# Fitting an antibody to a helix and loop on a PilZ domain

A histidine on one helix of the target, a PilZ domain-containing protein from unclassified Acidobacteriota, sat at the heart of this site. In the starting antibody Fv, aromatic side chains from the heavy chain gathered around it.

Target: MPEPNRRSSERRRVPRIKVDFPVTVNWGRKQYKWRAEEFSEYGILLVAPQKELVGQEISIQLTLEPPDTPLALQGMVVYSIAAGLGVRFKNVSPQQQAILTHYVQERGIGIAKPSSTKGKQPSA

Starting antibody: VH: QVQLQQPGAELVKPGASVKLSCKASGYDFTKLYINWVKQRPGQGLEWIGNIFIPVIKIHYNEKFKNKATLTVDTSSSTAYMQLSSLTSDDSAVYYCANIHAGKDYWGQGTLVTVSA VL: DIVMTQAAPSVPVTPGESVSISCRSSKSFVSGDGTILLYWFLQRPGQSPQLLIYRVSDRYSGVPDRFSGSGSGTAFTLRISRVEAEDVGVYYCLQKGSRSYTFGAGTKLELK

In silico complex, binder last:
Amino acid sequence: MPEPNRRSSERRRVPRIKVDFPVTVNWGRKQYKWRAEEFSEYGILLVAPQKELVGQEISIQLTLEPPDTPLALQGMVVYSIAAGLGVRFKNVSPQQQAILTHYVQERGIGIAKPSSTKGKQPSA
Amino acid sequence: QVQLQQPGAELVKPGASVKLSCKASGYDFTKLYINWVKQRPGQGLEWIGNIFIPVIKIHYNEKFKNKATLTVDTSSSTAYMQLSSLTSDDSAVYYCANIHAGKDYWGQGTLVTVSA
Amino acid sequence: DIVMTQAAPSVPVTPGESVSISCRSSKSFVSGDGTILLYWFLQRPGQSPQLLIYRVSDRYSGVPDRFSGSGSGTAFTLRISRVEAEDVGVYYCLQKGSRSYTFGAGTKLELK
């Protein structure tokens, strides 16, 4: 709902990276072990079949490598697609934000090269 | 303008300690690492350690764990490295740097000369 | 620790030539997401080091496209096409794939 009129150029202001690392998700008394497929400072795409989680709040535990920084995040599941569940982080502390920003910037996603022939990245 | 400001030189005696400063300006000091790098005259670069300032997390090269102590003063945007029990092997230029794909800035280095 | 080896301590060049500088690691440092945090720096005489290449092949902001990086596994290459006089200096590789970063010993690019 917050992005009904977003343009593709505005999506470049929130860079997303392709990833593949384990994530532990807690929802109520249930725990899931999934993998992340996309990651940004503000959200994550989880490889997960649980479509009933759309609209629900979850907790997310992951460790970014390097510098091996553990994070315990809260998120809202905002959409479901064939690839998985899109999650927007919420209540991120300044320290957590710095860790997220550093990791994303270190992976070099802010400098896109037009000659790449890889497929489109999903956006949140 | 982003700067990492270091004093140009320090002359110190063997057995003493020295505390080197690295003052950041022009960016948010609380968002990045400060790394310290040693370079002896005519020789290569050697990583000493770093501090991730958002959470004050420090890593040392094992070689320097008992030689260097890293601290910060966030109110003055200044990182420090203390070198202890100085010998002639510690005579070198010491750089502070971010070493980061998005924002990589280096100080001009401090020449430490250990002389009797 | 991961040892970074630059086998050539120096490489003589004539302006306009292309050169390659090699760096090899003692073990793989591929992150769980497939990223290799391998950096290249240039230190010109009397100056601080400057970042040229990060993540094996990505150019840092403002670096000319005559500088390119490549590699996989444990073997990495910095290529400089059409060398200019200002490219003279010492080139260092750096791994950031562990908690303890490691520089190579450096390769000096010298004019013939």
């Amino acid at each position: 709902m917050p992005e009904p009129n977003r343009r593709s150029s505005e999506r470049r202001r929130v860079p997303r990276i392709k990833v593949d690392f384990p994530v532990t998700v807690n929802w109520g008394r249930k725990q899931y072990k999934w993998r992340a497929e996309e990651f940004s400072e503000y959200g994550i795409l989880l490889v997960a079949p649980q479509k009933e989680l759309v609209g629900q709040e979850i907790s997310i535990q992951l460790t970014l490598e390097p510098p091996d920084t553990p994070l315990a995040l809260q998120g809202m599941v905002v959409y479901s697609i064939a690839a998985g569940l899109g999650v927007r982080f919420k209540n991120v502390s300044p320290q957590q934000q710095a860790i997220l920003t550093h990791y994303v910037q270190e992976r070099g996603i802010g400098i896109a090269k037009p000659s790449s022939t890889k497929g489109k990245q999903p956006s949140a | 303008q982003v700067q990492l400001q270091q004093p140009g030189a320090e002359l110190v005696k063997p057995g003493a300690s020295v505390k080197l400063s690295c003052k950041a300006s022009g960016y948010d000091f609380t968002k990045l690492y400060i790394n310290w790098v040693k370079q002896r005259p005519g020789q290569g670069l050697e990583w000493i350690g770093n501090i991730f300032i958002p959470v004050i997390k420090i890593h040392y090269n094992e070689k320097f764990k008992n030689k260097a102590t890293l601290t910060v003063d966030t109110s003055s945007s200044t990182a420090y490295m203390q070198l202890s029990s100085l010998t002639s092997d510690d005579s070198a230029v010491y750089y502070c740097a971010n070493i980061h794909a998005g924002k990589d800035y280096w100080g001009q280095g401090t020449l430490v000369t250990v002389s009797a | 620790d991961i040892v970074m080896t630059q086998a050539a301590p120096s490489v003589p060049v004539t302006p306009g030539e292309s050169v390659s500088i090699s760096c090899r690691s003692s073990k793989s440092f591929v992150s769980g997401d497939g990223t290799i945090l391998l950096y290249w720096f240039l230190q010109r005489p009397g100056q601080s080091p400057q970042l040229l290449i990060y993540r094996v092949s990505d150019r840092y902001s403002g670096v000319p496209d005559r500088f390119s990086g490549s590699g996989s596994g444990t073997a990495f290459t910095l290529r400089i096409s059409r060398v200019e006089a200002e490219d003279v200096g010492v080139y260092y590789c750096l791994q950031k794939g562990s908690r303890s970063y490691t520089f190579g010993a450096g390769t000096k690019l010298e004019l013939k």

All structures and binding effects here came from computer models, not experiments. Numbering runs sequentially along each chain, and antibody residues are marked heavy or light.

That histidine, His102, met heavy Tyr33, Phe52 and His100. The light chain paired charges with the target's Glu106 and Arg107, farther along the helix, and with Asp68, in a loop that also holds Pro66 and Pro67. Each variant was built on the template, the best design so far, and compared with it.

## The helix around Glu106

Light Y39H left computed binding about level. The CDR-L1 tyrosine had hydrogen-bonded to the target's Glu106, which the shorter histidine only grazed. A new hydrogen bond from light Ser31 to target Arg107 may have compensated. The template stayed.

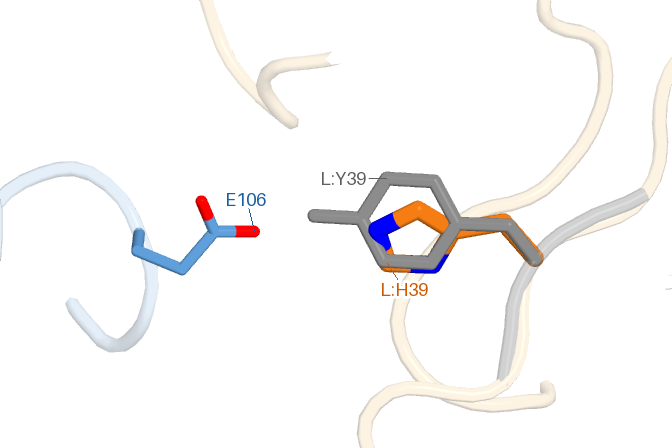
Light Y39H beside target Glu106, with the old side chain gray, the new one orange and target residues blue. Throughout, dashed lines are the polar contacts of just the one model drawn; the description keeps to bonds found in a majority of the models.

Heavy H100R, in CDR-H3, also made no clear difference to predicted binding and was not kept. Arginine preserved the hydrogen bond and packing with target His102 but gave up Gln105. Elsewhere, light Ser31 gained a hydrogen bond to target Arg107 while light Arg55 lost one, suggesting an even trade.

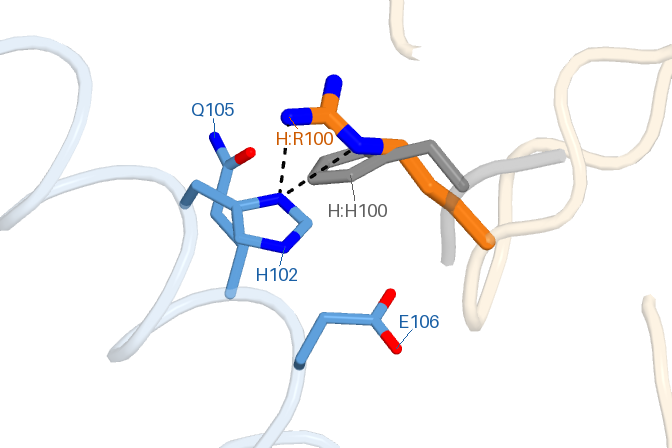
Heavy H100R with target His102, Gln105 and Glu106.

Next door, heavy A101L was predicted to weaken binding. Alanine had lain just within reach of the target's Gln105 and Glu106. Leucine may be too bulky there, but the variant could not be placed reliably, so that is a guess.

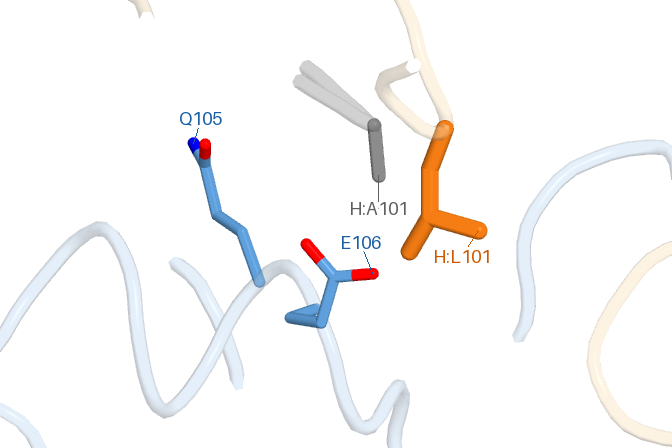
Heavy A101L near target Gln105 and Glu106.

With heavy G102K, computed binding went up. Glycine had made no lasting contact, whereas lysine lay against target Gln105. Its long side chain plausibly reached unused helix surface, outweighing the lost packing between heavy His100 and target His102. This became the template.

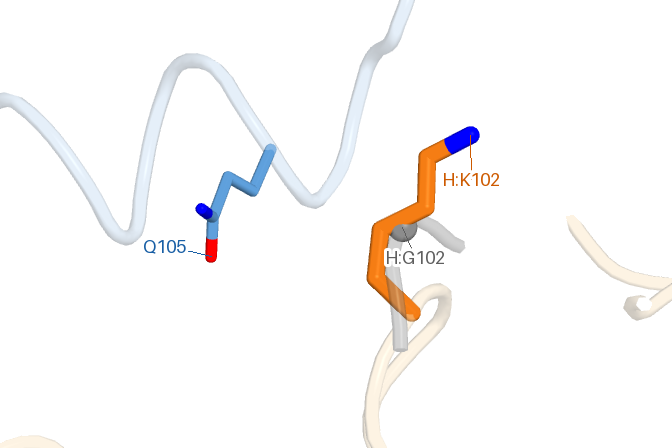
Heavy G102K beside target Gln105.

## The hydrophobic face at Ile99

Heavy F52W was expected to be a weaker binder. The CDR-H2 phenylalanine had rested on the target's Ile99 and His102. Tryptophan's larger ring might not fit that spot, although no dependable structure emerged to show it.

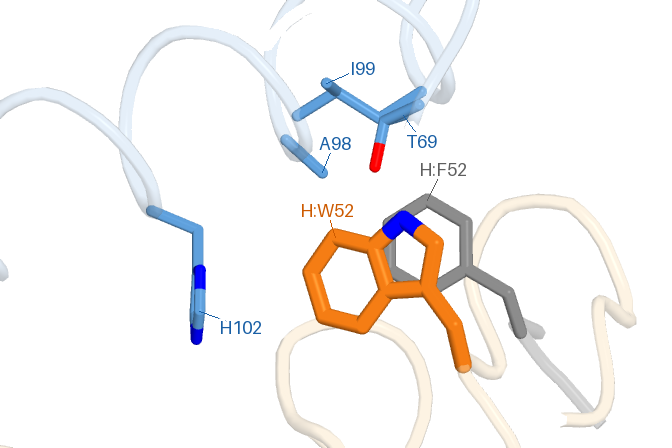
Heavy F52W among target Thr69, Ala98, Ile99 and His102.

## The light chain's edge

Computed binding held steady with light L37Y. The CDR-L1 leucine had only skimmed the target's Pro66, Glu106 and Arg107. Tyrosine packed against the first two and hydrogen-bonded to the Glu65 backbone. The antibody also shifted, and the added contacts brought no net gain, so leucine stayed.

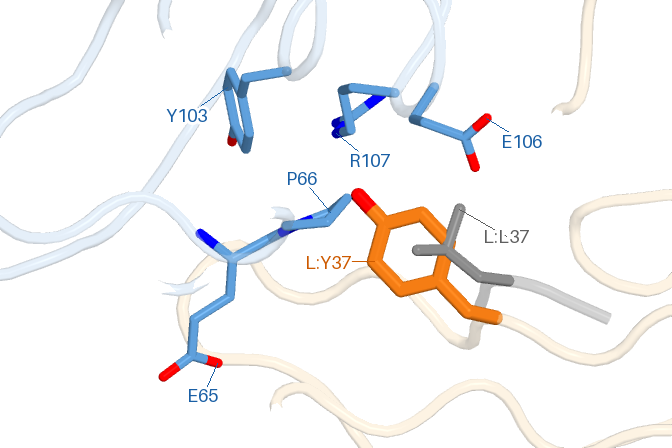
Light L37Y with target Glu65, Pro66, Tyr103, Glu106 and Arg107.

At the same position, light L37E sent computed binding down. Its placement was uncertain, but a carboxylate near the target's Glu65 and Glu106 could be repelled where uncharged leucine and tyrosine were tolerated.

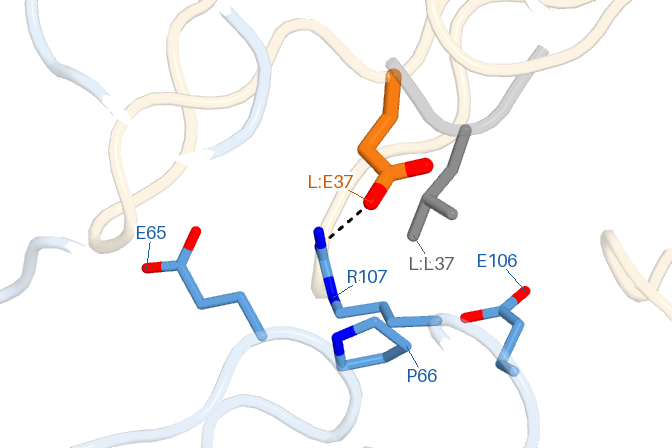
Light L37E near target Glu65, Pro66, Glu106 and Arg107.

Light Y54R+R55Y was expected to bind about as well as the template, and was dropped. Framework position 54 went from brushing target Glu106 to lying against Ile109. In CDR-L2, Tyr55 retained the arginine's packing with target Arg107 and Ile109 but lost its hydrogen bond to the Arg107 backbone. The antibody moved, with heavy-chain contacts both gained and lost.

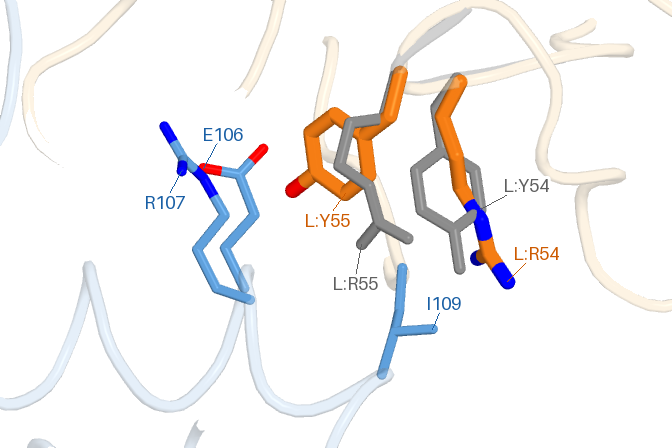
Light Y54R+R55Y with target Glu106, Arg107 and Ile109.

## The heavy chain across helix and loop

Heavy A101L, now on the template carrying heavy Lys102, was again predicted to weaken binding. Here alanine sat against target Glu106 and hydrogen-bonded to it through its own backbone. So close an approach probably leaves little room for leucine, though this variant too lacked a trustworthy structure.

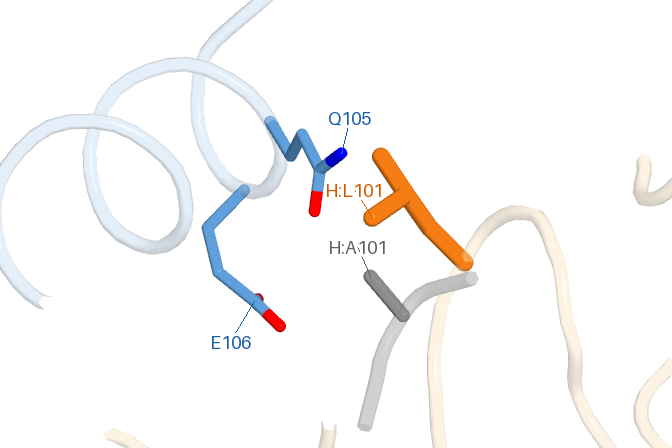
Heavy A101L beside target Gln105 and Glu106.

Heavy Y33L, in CDR-H1, was predicted to strengthen binding greatly. Tyrosine had touched the target's Pro67 and His102; leucine kept His102 and moved onto Pro66. As the antibody resettled, heavy Phe52 added target Pro66 and Thr69, and the heavy Pro54 backbone hydrogen-bonded to Gln95. Heavy Val55 left Gln95, and heavy Lys57 lost a hydrogen bond to the Asp68 backbone. The smaller side chain seems to have let two hydrophobic residues bridge helix and loop together. This was the new template.

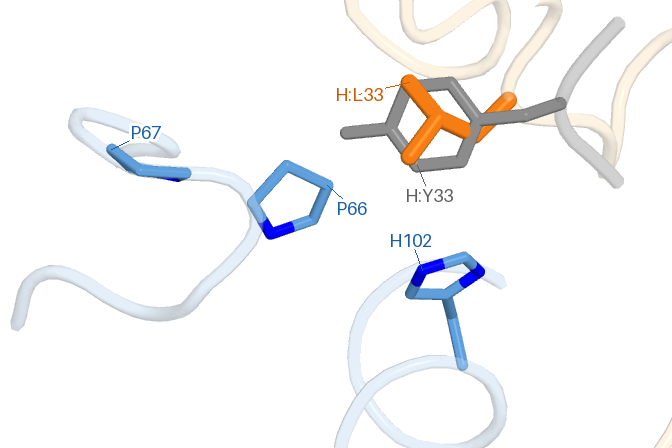
Heavy Y33L with target Pro66, Pro67 and His102.

Computed binding fell sharply with heavy P54Y. The CDR-H2 proline had rested on target Ala98, its backbone bonded to Gln95. Tyrosine spread over Pro94, Gln95 and Ala98 but lost that bond. The antibody shifted, and heavy Leu33 and Phe52 both left target Pro66, so extra contact at the rim apparently came at the centre's expense.

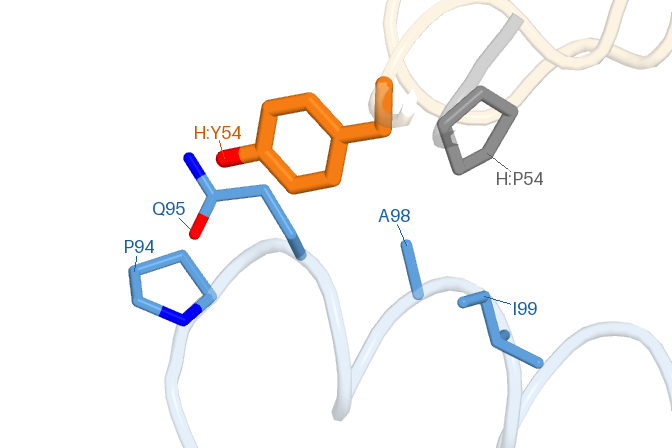
Heavy P54Y with target Pro94, Gln95, Ala98 and Ile99.

## The light-chain loops

Light R55V+D58A, both in CDR-L2, was expected to be a stronger binder and became the template. Arginine had lain against the target's Arg107 and Gly108 and bonded to the Arg107 backbone; valine merely grazed Glu106. Position 58 lost its faint contact with target Ile109. Fewer contacts do not explain a gain. Removing a positive charge beside Arg107 might have helped, but the earlier pair containing R55Y was neutral, and neither change was tried alone.

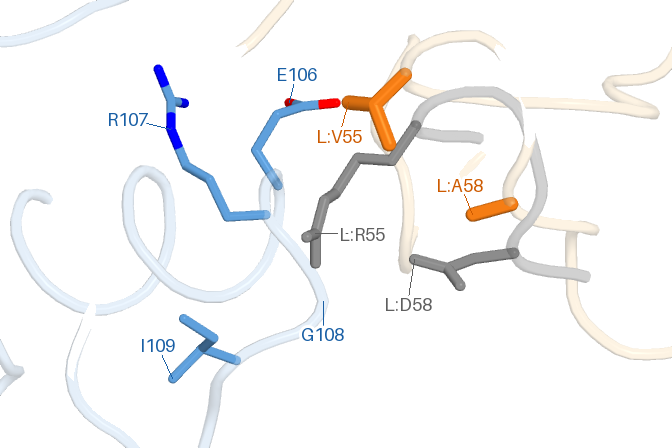
Light R55V+D58A near target Glu106, Arg107, Gly108 and Ile109.

Light S61K+S98E drove computed binding far down. Position 61, in CDR-L2, had no stable target contact before or after. In CDR-L3, serine had just reached target Pro67, and glutamate made no lasting contact. The antibody shifted, taking heavy Leu33 and Phe52 off target Pro66. Repulsion between the glutamate and target Asp68 is conceivable, but the cause is unclear.

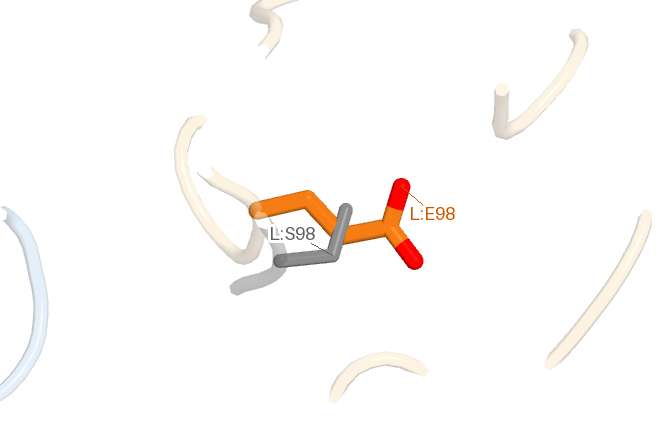
Light S98E, with no target residue close enough to draw.

Light S31R+Y39W, in CDR-L1, was predicted to weaken binding severely. Arginine turned serine's hydrogen bond with target Glu65 into a salt bridge, while tryptophan touched Glu106 without tyrosine's hydrogen bond. Again the antibody moved, and heavy Leu33 and Phe52 lost target Pro66. Since histidine at position 39 had also lost the hydrogen bond at no clear cost, added bulk at either position is a likelier explanation.

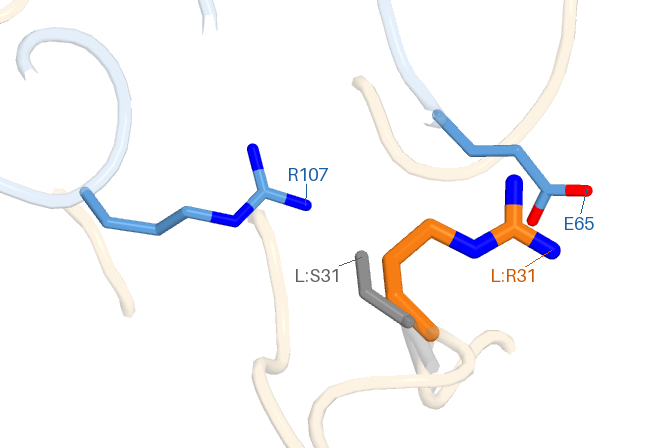
Light S31R with target Glu65 and Arg107.

## CDR-H2 against the helix

Heavy F52W+P54I was expected to be a much weaker binder. Tryptophan held the target's Ile99 and His102 but lacked phenylalanine's contacts with Pro66 and Thr69. Isoleucine added Gln95 to proline's Ala98 contact, while heavy Leu33 lost Pro66. The blame cannot be divided, though larger residues had already fared poorly at each position separately.

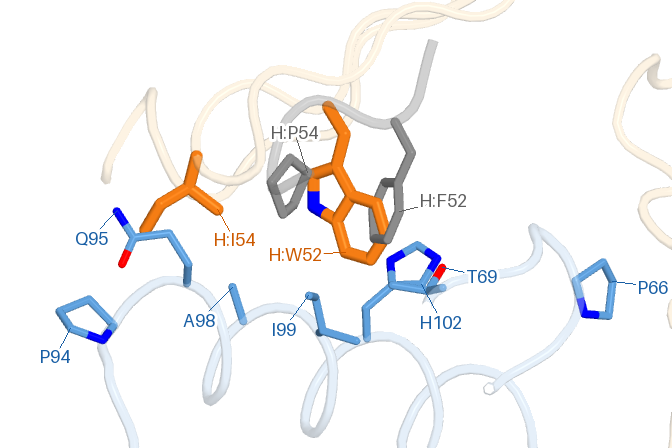
Heavy F52W+P54I with target Pro66, Thr69, Pro94, Gln95, Ala98, Ile99 and His102.

## What the target asks of a binder

The best design carried heavy Y33L+G102K and light R55V+D58A. Its interface was modelled with confidence, and its computed binding was far above the start's.

Final antibody: VH: QVQLQQPGAELVKPGASVKLSCKASGYDFTKLLINWVKQRPGQGLEWIGNIFIPVIKIHYNEKFKNKATLTVDTSSSTAYMQLSSLTSDDSAVYYCANIHAKKDYWGQGTLVTVSA VL: DIVMTQAAPSVPVTPGESVSISCRSSKSFVSGDGTILLYWFLQRPGQSPQLLIYVVSARYSGVPDRFSGSGSGTAFTLRISRVEAEDVGVYYCLQKGSRSYTFGAGTKLELK

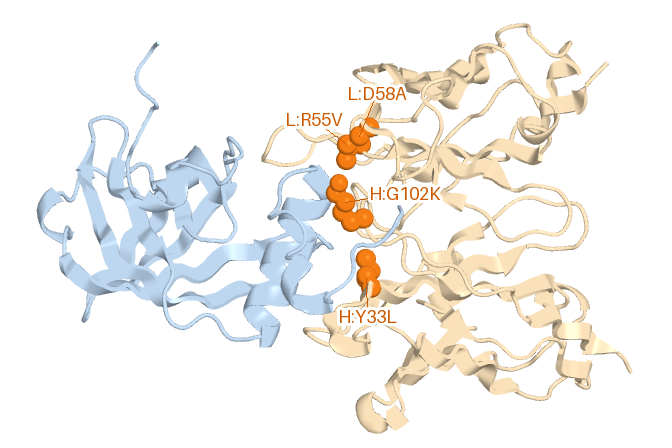
The final complex, with the target pale blue, the antibody pale orange and changed side chains as orange spheres.

The predictions favor a compact hydrophobic bridge between the target's Pro66 and His102, made by leucine at heavy 33 and phenylalanine at heavy 52. Every variant with a large predicted loss gave up those Pro66 contacts. They also favor proline at heavy 54 over target Ala98, a small residue at heavy 101 against Glu106, and a long one, such as lysine, at heavy 102 to reach Gln105.

Around that core, the models retained salt bridges from light Asp33 to target Arg107, light Lys96 to Glu106 and light Arg99 to Asp68, though none was tested directly. Heavy His100 and light Tyr39 hydrogen-bonded to the helix but each tolerated a polar substitute, and the contacts of light Arg55 appeared dispensable.

The predictions argue against extra bulk at heavy 52, 54 and 101, against an acidic residue at light 37, and against any new rim contact that pulls the heavy chain off the target's Pro66.